# Mutating a minibinder against Roundabout 1

The binder covers a face of Roundabout 1 from Desmophyllum pertusum that is built from β-strands and their neighboring loops. Small polar and aliphatic side chains fill the middle of this surface, while arginines and lysines line its edges.

Target sequence: MAVPPQFTETLDRVIKVTYNSVASISCRVFGFPAPTIVWSRGLVSLPQGRTTITNGTLNISNFSPQDSGTYQCKATNKLGYVRALTTLIYAKPGKNQ

Starting binder, a 92-residue minibinder: DEDFFTEENAKLFSEDDVEVLKALIEFIEEDDDFDEDSAIKLIDDLFEVFLEYAEEEFDEDDEEAKEFKEKAYNFREEIEDYLREHFDELDQ

Structure prediction before any mutation:
Amino acid sequence: MAVPPQFTETLDRVIKVTYNSVASISCRVFGFPAPTIVWSRGLVSLPQGRTTITNGTLNISNFSPQDSGTYQCKATNKLGYVRALTTLIYAKPGKNQ
Amino acid sequence: DEDFFTEENAKLFSEDDVEVLKALIEFIEEDDDFDEDSAIKLIDDLFEVFLEYAEEEFDEDDEEAKEFKEKAYNFREEIEDYLREHFDELDQ
């Protein structure tokens, strides 16, 4: 029996990411067949050489000011799709004491 | 009070997308780490994602698509003008 994609956890809308840390955002979806999960950033490429996507989780190493922006998760199977947005924001050193 | 969240503007996008926009604006207003240019860029980036997604729903020469884009750009401008005023007031 086929099941359309559905989020199993709500994606945070705005995330403050500490200077030079790893940003890690998980797109948790259930569906059958298992949905294909695609992360994108509008017309801008994901940070080249610093991005990995594993099991729906986006990891960006050495998060930098130019990485700030809105990221989209889209999960698709033959029955449809779901999508959600999250905005990642660079946190300057020393402000989060 | 954000006067630019009129019924006409809010219906341009999905409820979930509007909530992301509201959360971002609120975050910008409440966090004192921002400068004006950084805030404007975040709004621009968000609207690029909004427009890319919405354009998948239109034919490229559709009159509805042209009207949608005009309304979306005006809405973005209203938000960015509001934020510029916000940062100007902080410089006082």

Every structure and effect described here is computed rather than measured. The binder meets the target mainly through its helices 2 and 3. Each variant is built from and compared with the parent sequence, meaning the best design so far. Mutations always refer to the binder.

## 1. D62S

Binder D62 lies in a loop and has no lasting contact with the target. In the D62S variant, the predicted interaction is preserved. Serine is equally detached, which probably explains the tolerance, although the salt bridge from binder E56 to target K74 disappears. The parent stays.

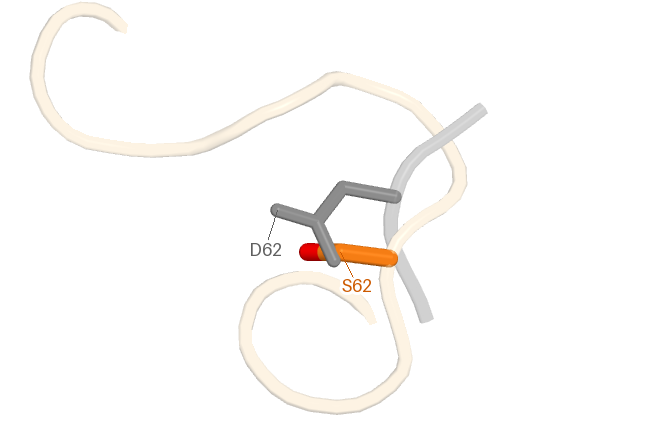
D62S, with no target residue near enough to draw; close-ups show old side chains in gray, new ones in orange and target residues in blue. Only one of the repeated predictions is pictured each time, with dashes for its possible hydrogen bonds; a bond that most other predictions lack is treated as absent in the text.

## 2. V20L and D45M

Binder V20, in helix 2, rests against target R13 and L85, while D45, in helix 3, grazes target S68, G69 and T70. Predicted affinity declines sharply from the parent.

L20 keeps both partners and M45 meets target G69, but three contacts vanish: binder L24 with target T87, binder E52 with target G42, and the hydrogen bond from binder Y53 to target Y81. Extra bulk may unseat the helices, though neither mutation is isolated.

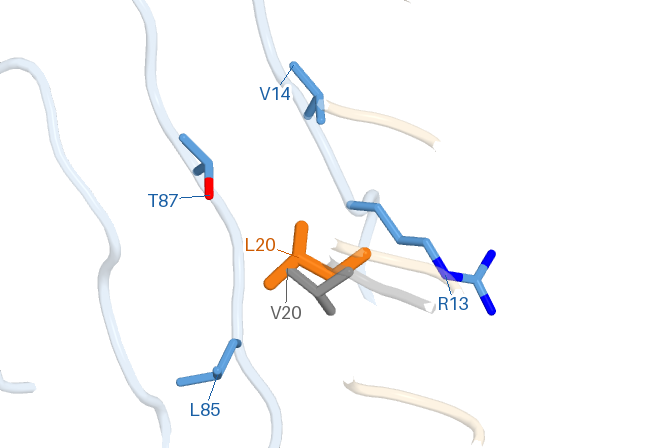
V20L beside target R13, V14, L85 and T87.

## 3. D45T

Binder D45, which only brushes target S68, G69 and T70, now changes alone. D45T shifts predicted binding very unfavorably, and the complex has no reliable modelled arrangement. Such light contacts do not explain the loss. Both replacements at this position remove a carboxylate, which may matter more than it appears to.

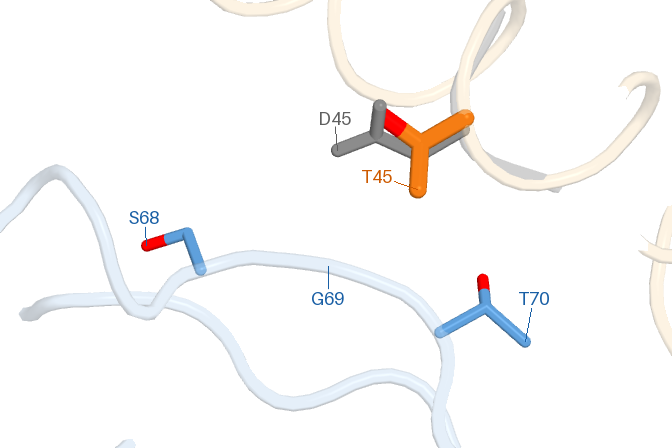
D45T overlaid on the parent's pose, near target S68, G69 and T70.

## 4. A23L and L42Y

Binder A23, in helix 2, touches target R13, and L42, in helix 3, lies against target S68 and I89. The pair is predicted to be unfavorable for binding.

L23 still meets R13. Y42 adds target G69 and T87 to its partners and hydrogen-bonds to the backbone of target Y90. Binder D16 gains a salt bridge to R13, but binder L24 leaves T87. The larger side chains may win new contacts at the expense of the original fit.

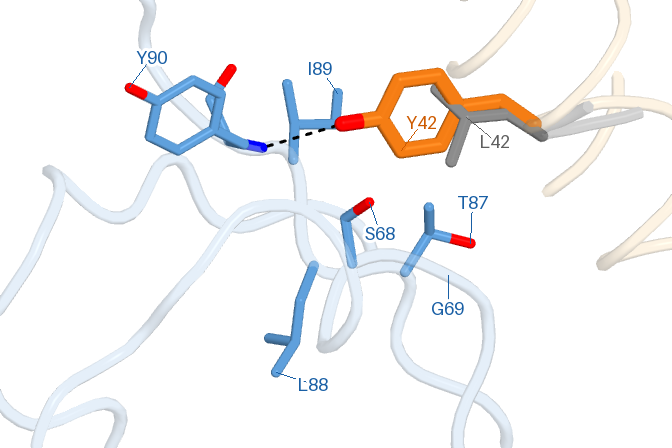
L42Y among target S68, G69, T87, L88, I89 and Y90.

## 5. A23L and E56P

The alanine facing target R13 again becomes leucine, this time with a change at binder E56, the helix 3 partner of target K74. The computed verdict is a large loss, with no dependable pose. Proline lacks both the negative charge and the amide hydrogen that a helix uses, so it is a plausible cause, but L23 may contribute.

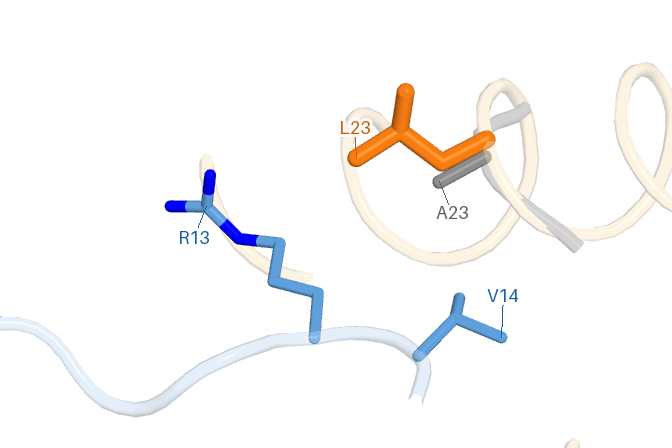
A23L beside target R13 and V14.

## 6. L24D

Binder L24, in helix 2, packs against target T87. In the L24D variant, the predicted interaction is greatly weakened, and the binder cannot be placed with confidence. A likely reason is that aspartate brings a charge, costly to remove from water, into a nonpolar part of the interface.

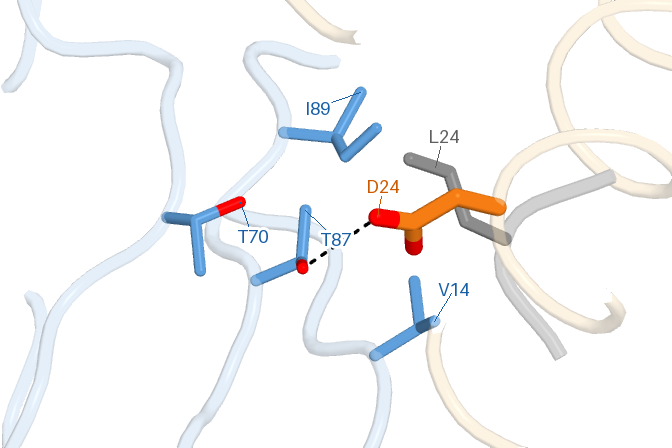
L24D near target V14, T70, T87 and I89.

## 7. V20E and E57Y

Binder V20 sits against target R13 and L85, and E57, in helix 3, skims target Y81. Modelled affinity falls far below that of the parent.

E20 keeps the packing, forms a salt bridge with R13 and hydrogen-bonds to both the side chain and backbone of target T87. Y57 finds no stable partner. Binder D16 also engages R13, while binder D33 loses its backbone hydrogen bond to target K92. The new polar bonds may not repay the burial of glutamate. As with leucine, the residue may also be too long for this site, though Y57 could share responsibility.

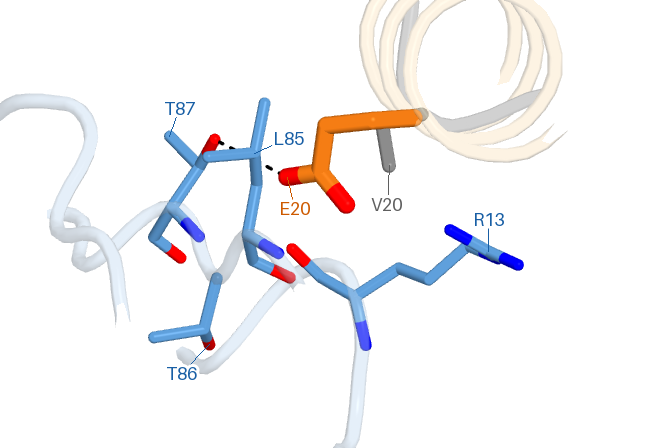
V20E with target R13, L85, T86 and T87.

## 8. E56D

Binder E56 forms a salt bridge with target K74. Shortening it by one methylene shifts predicted binding strongly for the worse.

D56 retains the bridge, but binder Y53 separates from target Y81 and the bond from binder D33 to target K92 is lost. Aspartate, like proline, suits a helix less well than glutamate, so local geometry may matter more here than charge.

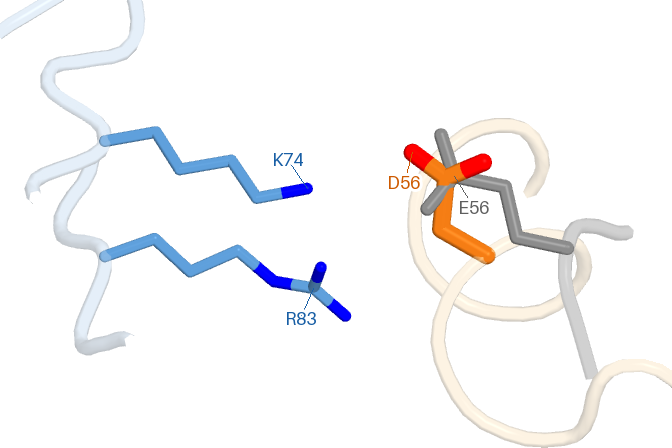
E56D near target K74 and R83.

## 9. E19D and E52G

Binder E19, in helix 2, leans on target R13, and E52, in helix 3, on target G42. Together the mutations are predicted to be unfavorable.

D19 adds a salt bridge to R13, whereas G52 loses touch with the target. Both new residues are poorer helix formers than glutamate, which may outweigh the added ion pair.

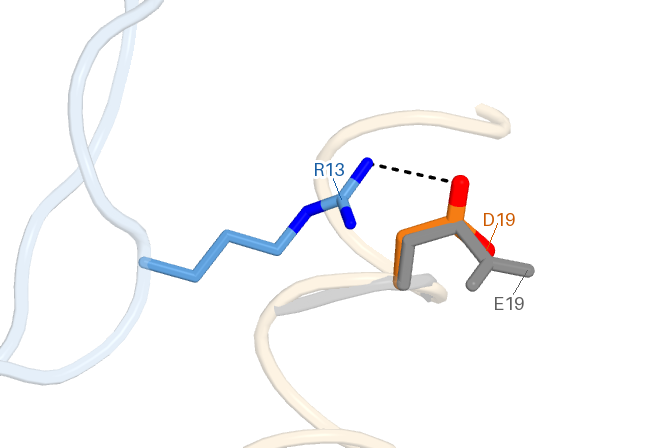
E19D beside target R13.

## 10. E57L

Binder E57 makes only a glancing contact with target Y81. The computed verdict on E57L is neutral. Leucine is just as peripheral, suggesting that this position contributes little to the interface. The parent is still the starting design.

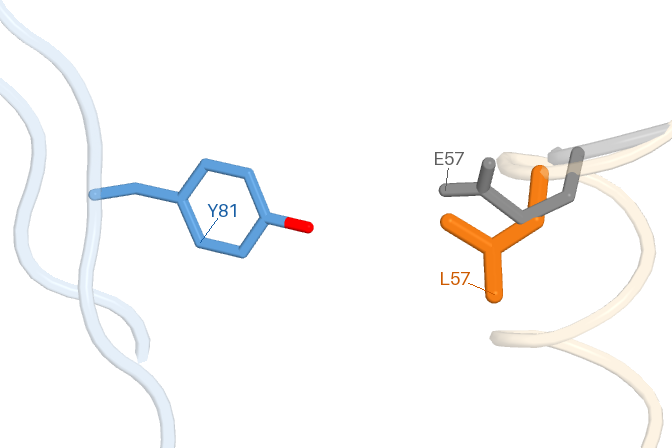
E57L near target Y81.

## 11. F34I

Binder F34, in the loop between helices 2 and 3, packs against target I89. In the F34I variant, the predicted interaction is strengthened.

I34 has no persistent target contact, and binder D33 loses its backbone bond to target K92, so the contacts do not account for the gain. The smaller residue may let the loop settle more comfortably. F34I enters the parent sequence.

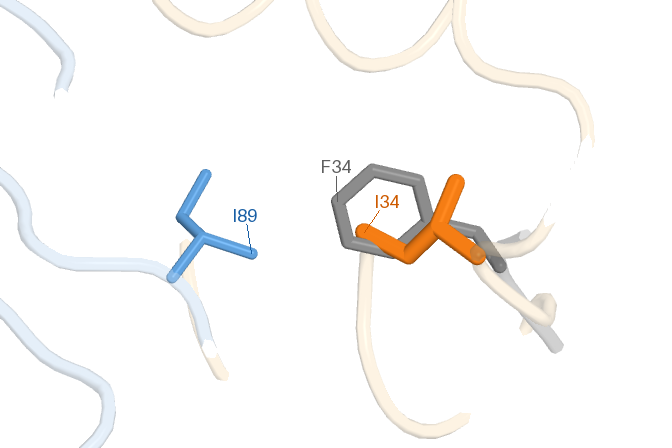
F34I near target I89.

## 12. S38M and V49T

Both positions lie in binder helix 3, where S38 has no regular target partner and V49 covers target T70 and L85. Predicted affinity declines from the new parent.

M38 remains unengaged and T49 keeps both partners. Binder I34 reaches target I89 and binder K41 bonds to the backbone of target S68, while binder E52 leaves target G42. A hydroxyl beside L85 could be costly, but this pair cannot establish that.

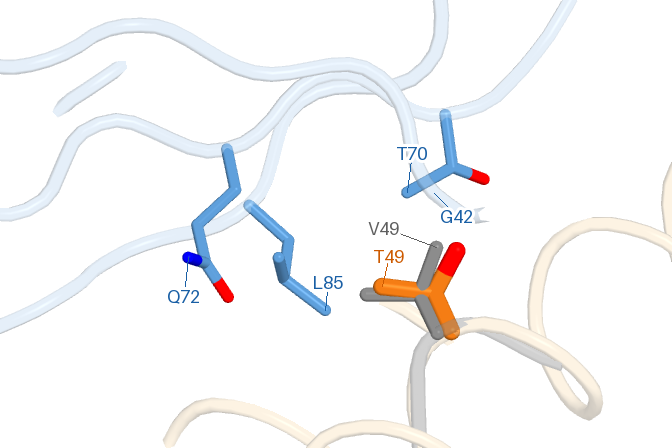
V49T among target G42, T70, Q72 and L85.

## 13. S38M

Binder S38, which makes no steady contact with the target, now changes alone. S38M shifts predicted binding unfavorably.

Methionine reaches target S68, and binder I34 again meets target I89, so lost contacts are not the explanation. Serine may better suit this early part of helix 3. Because S38M is harmful alone, the previous decline cannot be assigned to V49T.

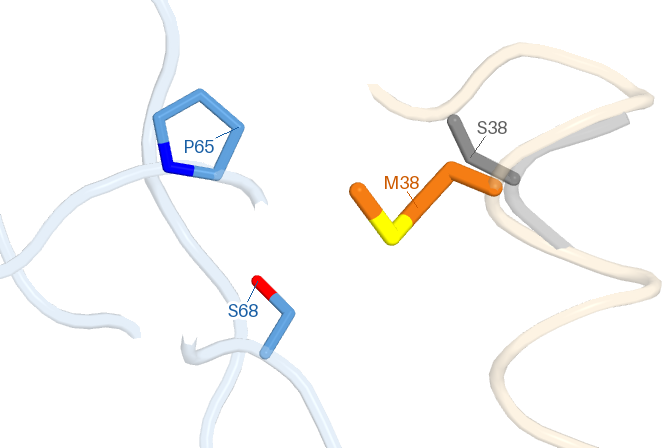
S38M near target P65 and S68.

## 14. E19L and Y53I

Binder E19 lies against target R13. Binder Y53, in helix 3, hydrogen-bonds to target Y81 and packs against it and target R83. The pair is predicted to be favorable for binding.

L19 stays on R13, whose aliphatic stem can accommodate a nonpolar neighbor. I53 gives up Y81 and nestles among target Q72, R83 and L85. Binder D45 now packs against target G69, and binder E52 against target L43. Helix 3 may sit closer with the compact isoleucine, although neither mutation can be credited alone. Both join F34I in the parent sequence.

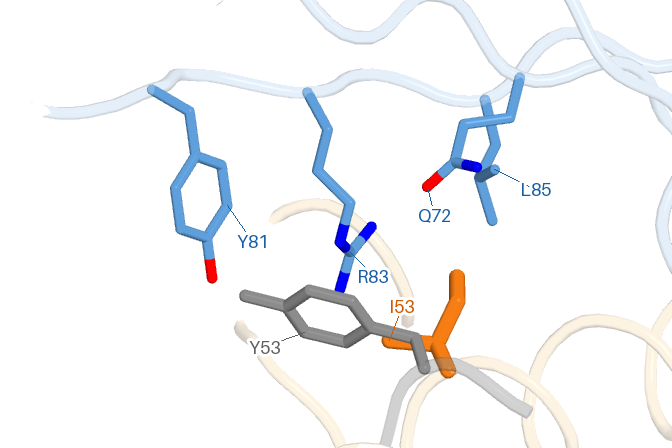
Y53I among target Q72, Y81, R83 and L85.

## 15. F13V and S38M

Neither binder F13, in a loop, nor binder S38 holds a lasting target contact. The computed verdict is a loss.

V13 stays clear of the target and M38 touches target S68. Binder D33 pairs with target K16 and binder I34 meets target I89, but binder I53 loses target L85. The result agrees with that of S38M alone and leaves the effect of F13V unresolved.

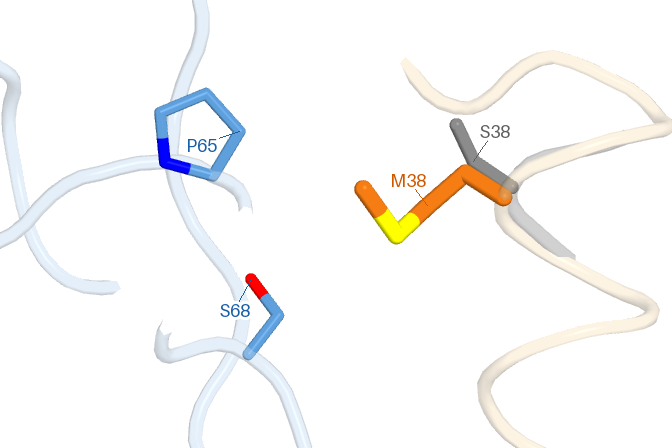
S38M, from the double mutant, beside target P65 and S68.

## 16. E52N

In the current parent, binder E52 rests against target L43. In the E52N variant, the predicted interaction is maintained. Asparagine makes the same contact, suggesting that a negative charge is unnecessary here. The mutation is not carried forward.

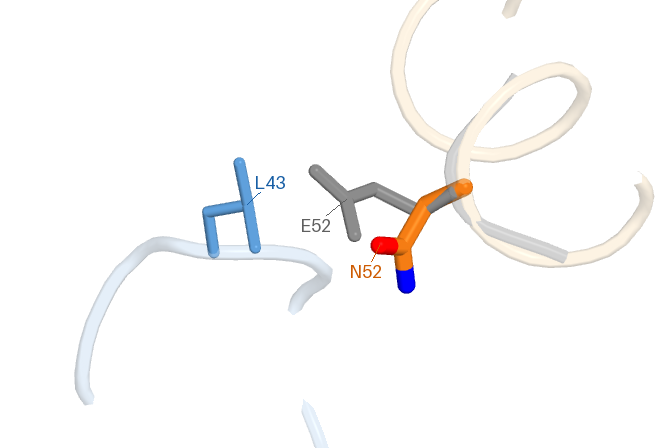
E52N beside target L43.

## 17. D16E and E52N

Binder D16, in helix 2, has no consistent target partner, while binder E52 contacts target L43. Predicted affinity shows no real departure from the parent.

E16 forms a salt bridge with target R13, and N52 only skirts target G42 and L43. An exposed ion pair competes with water and may therefore add little. The parent is retained.

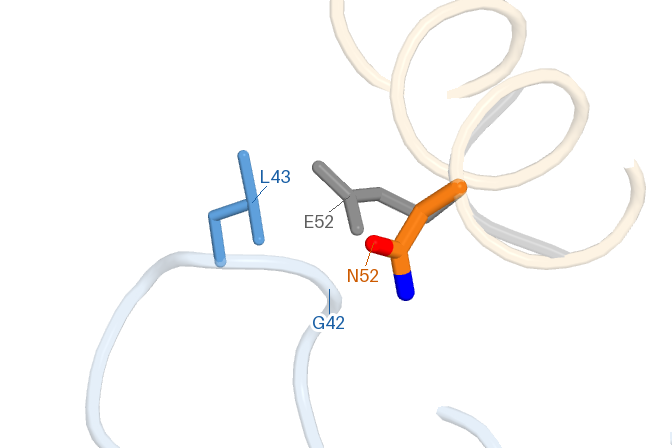
E52N, from the double mutant, near target G42 and L43.

## What the target wants from a binder

The best design carries E19L, F34I and Y53I. It is predicted to bind better than the starting design, with a confidently modelled interface.

Final sequence: DEDFFTEENAKLFSEDDVLVLKALIEFIEEDDDIDEDSAIKLIDDLFEVFLEIAEEEFDEDDEEAKEFKEKAYNFREEIEDYLREHFDELDQ

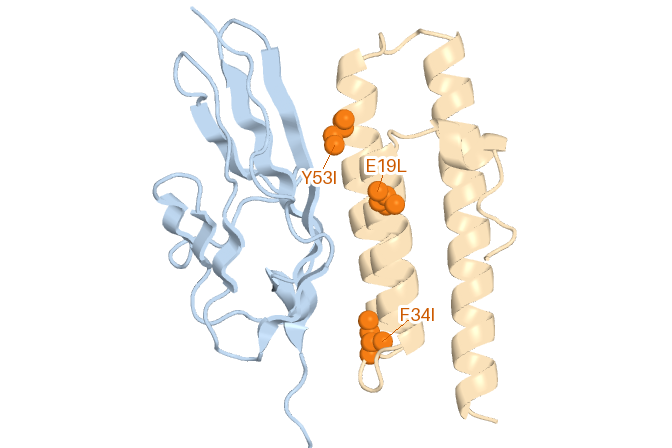
The final complex, with the target in pale blue, the binder in pale orange and side chains that differ from the start as orange spheres.

The predictions favor a largely nonpolar center. On binder helix 2, L19, V20 and A23 gather around target R13, V20 also touches target L85, and F27 covers target V14, K16 and I89. On helix 3, L42 meets target S68 and I89, while L46, V49, F50 and I53 cover target T70, Q72, R83 and L85. At the rim, binder D17 and D31 pair with target R83 and K16, though these acids and several central residues are never varied.

Within the binder, the models favor compact aliphatic residues at 34 and 53, the latter tested only with L19. They also favor keeping L24, S38, D45 and E56. D45 ultimately hydrogen-bonds to the backbone of target T70, whereas L24 and E56 appear to matter despite lacking steady contacts in the final model. Positions 52, 57 and 62 each tolerate at least one substitution.

The predictions argue against aspartate at 24, methionine at 38 and poor helix formers at 56. Larger residues at 20, 23 and 42 are also suspect, although they appear only in double mutants. Extra salt bridges to target R13 never accompany a predicted gain, so a close nonpolar fit seems a better guide than added polar bonds.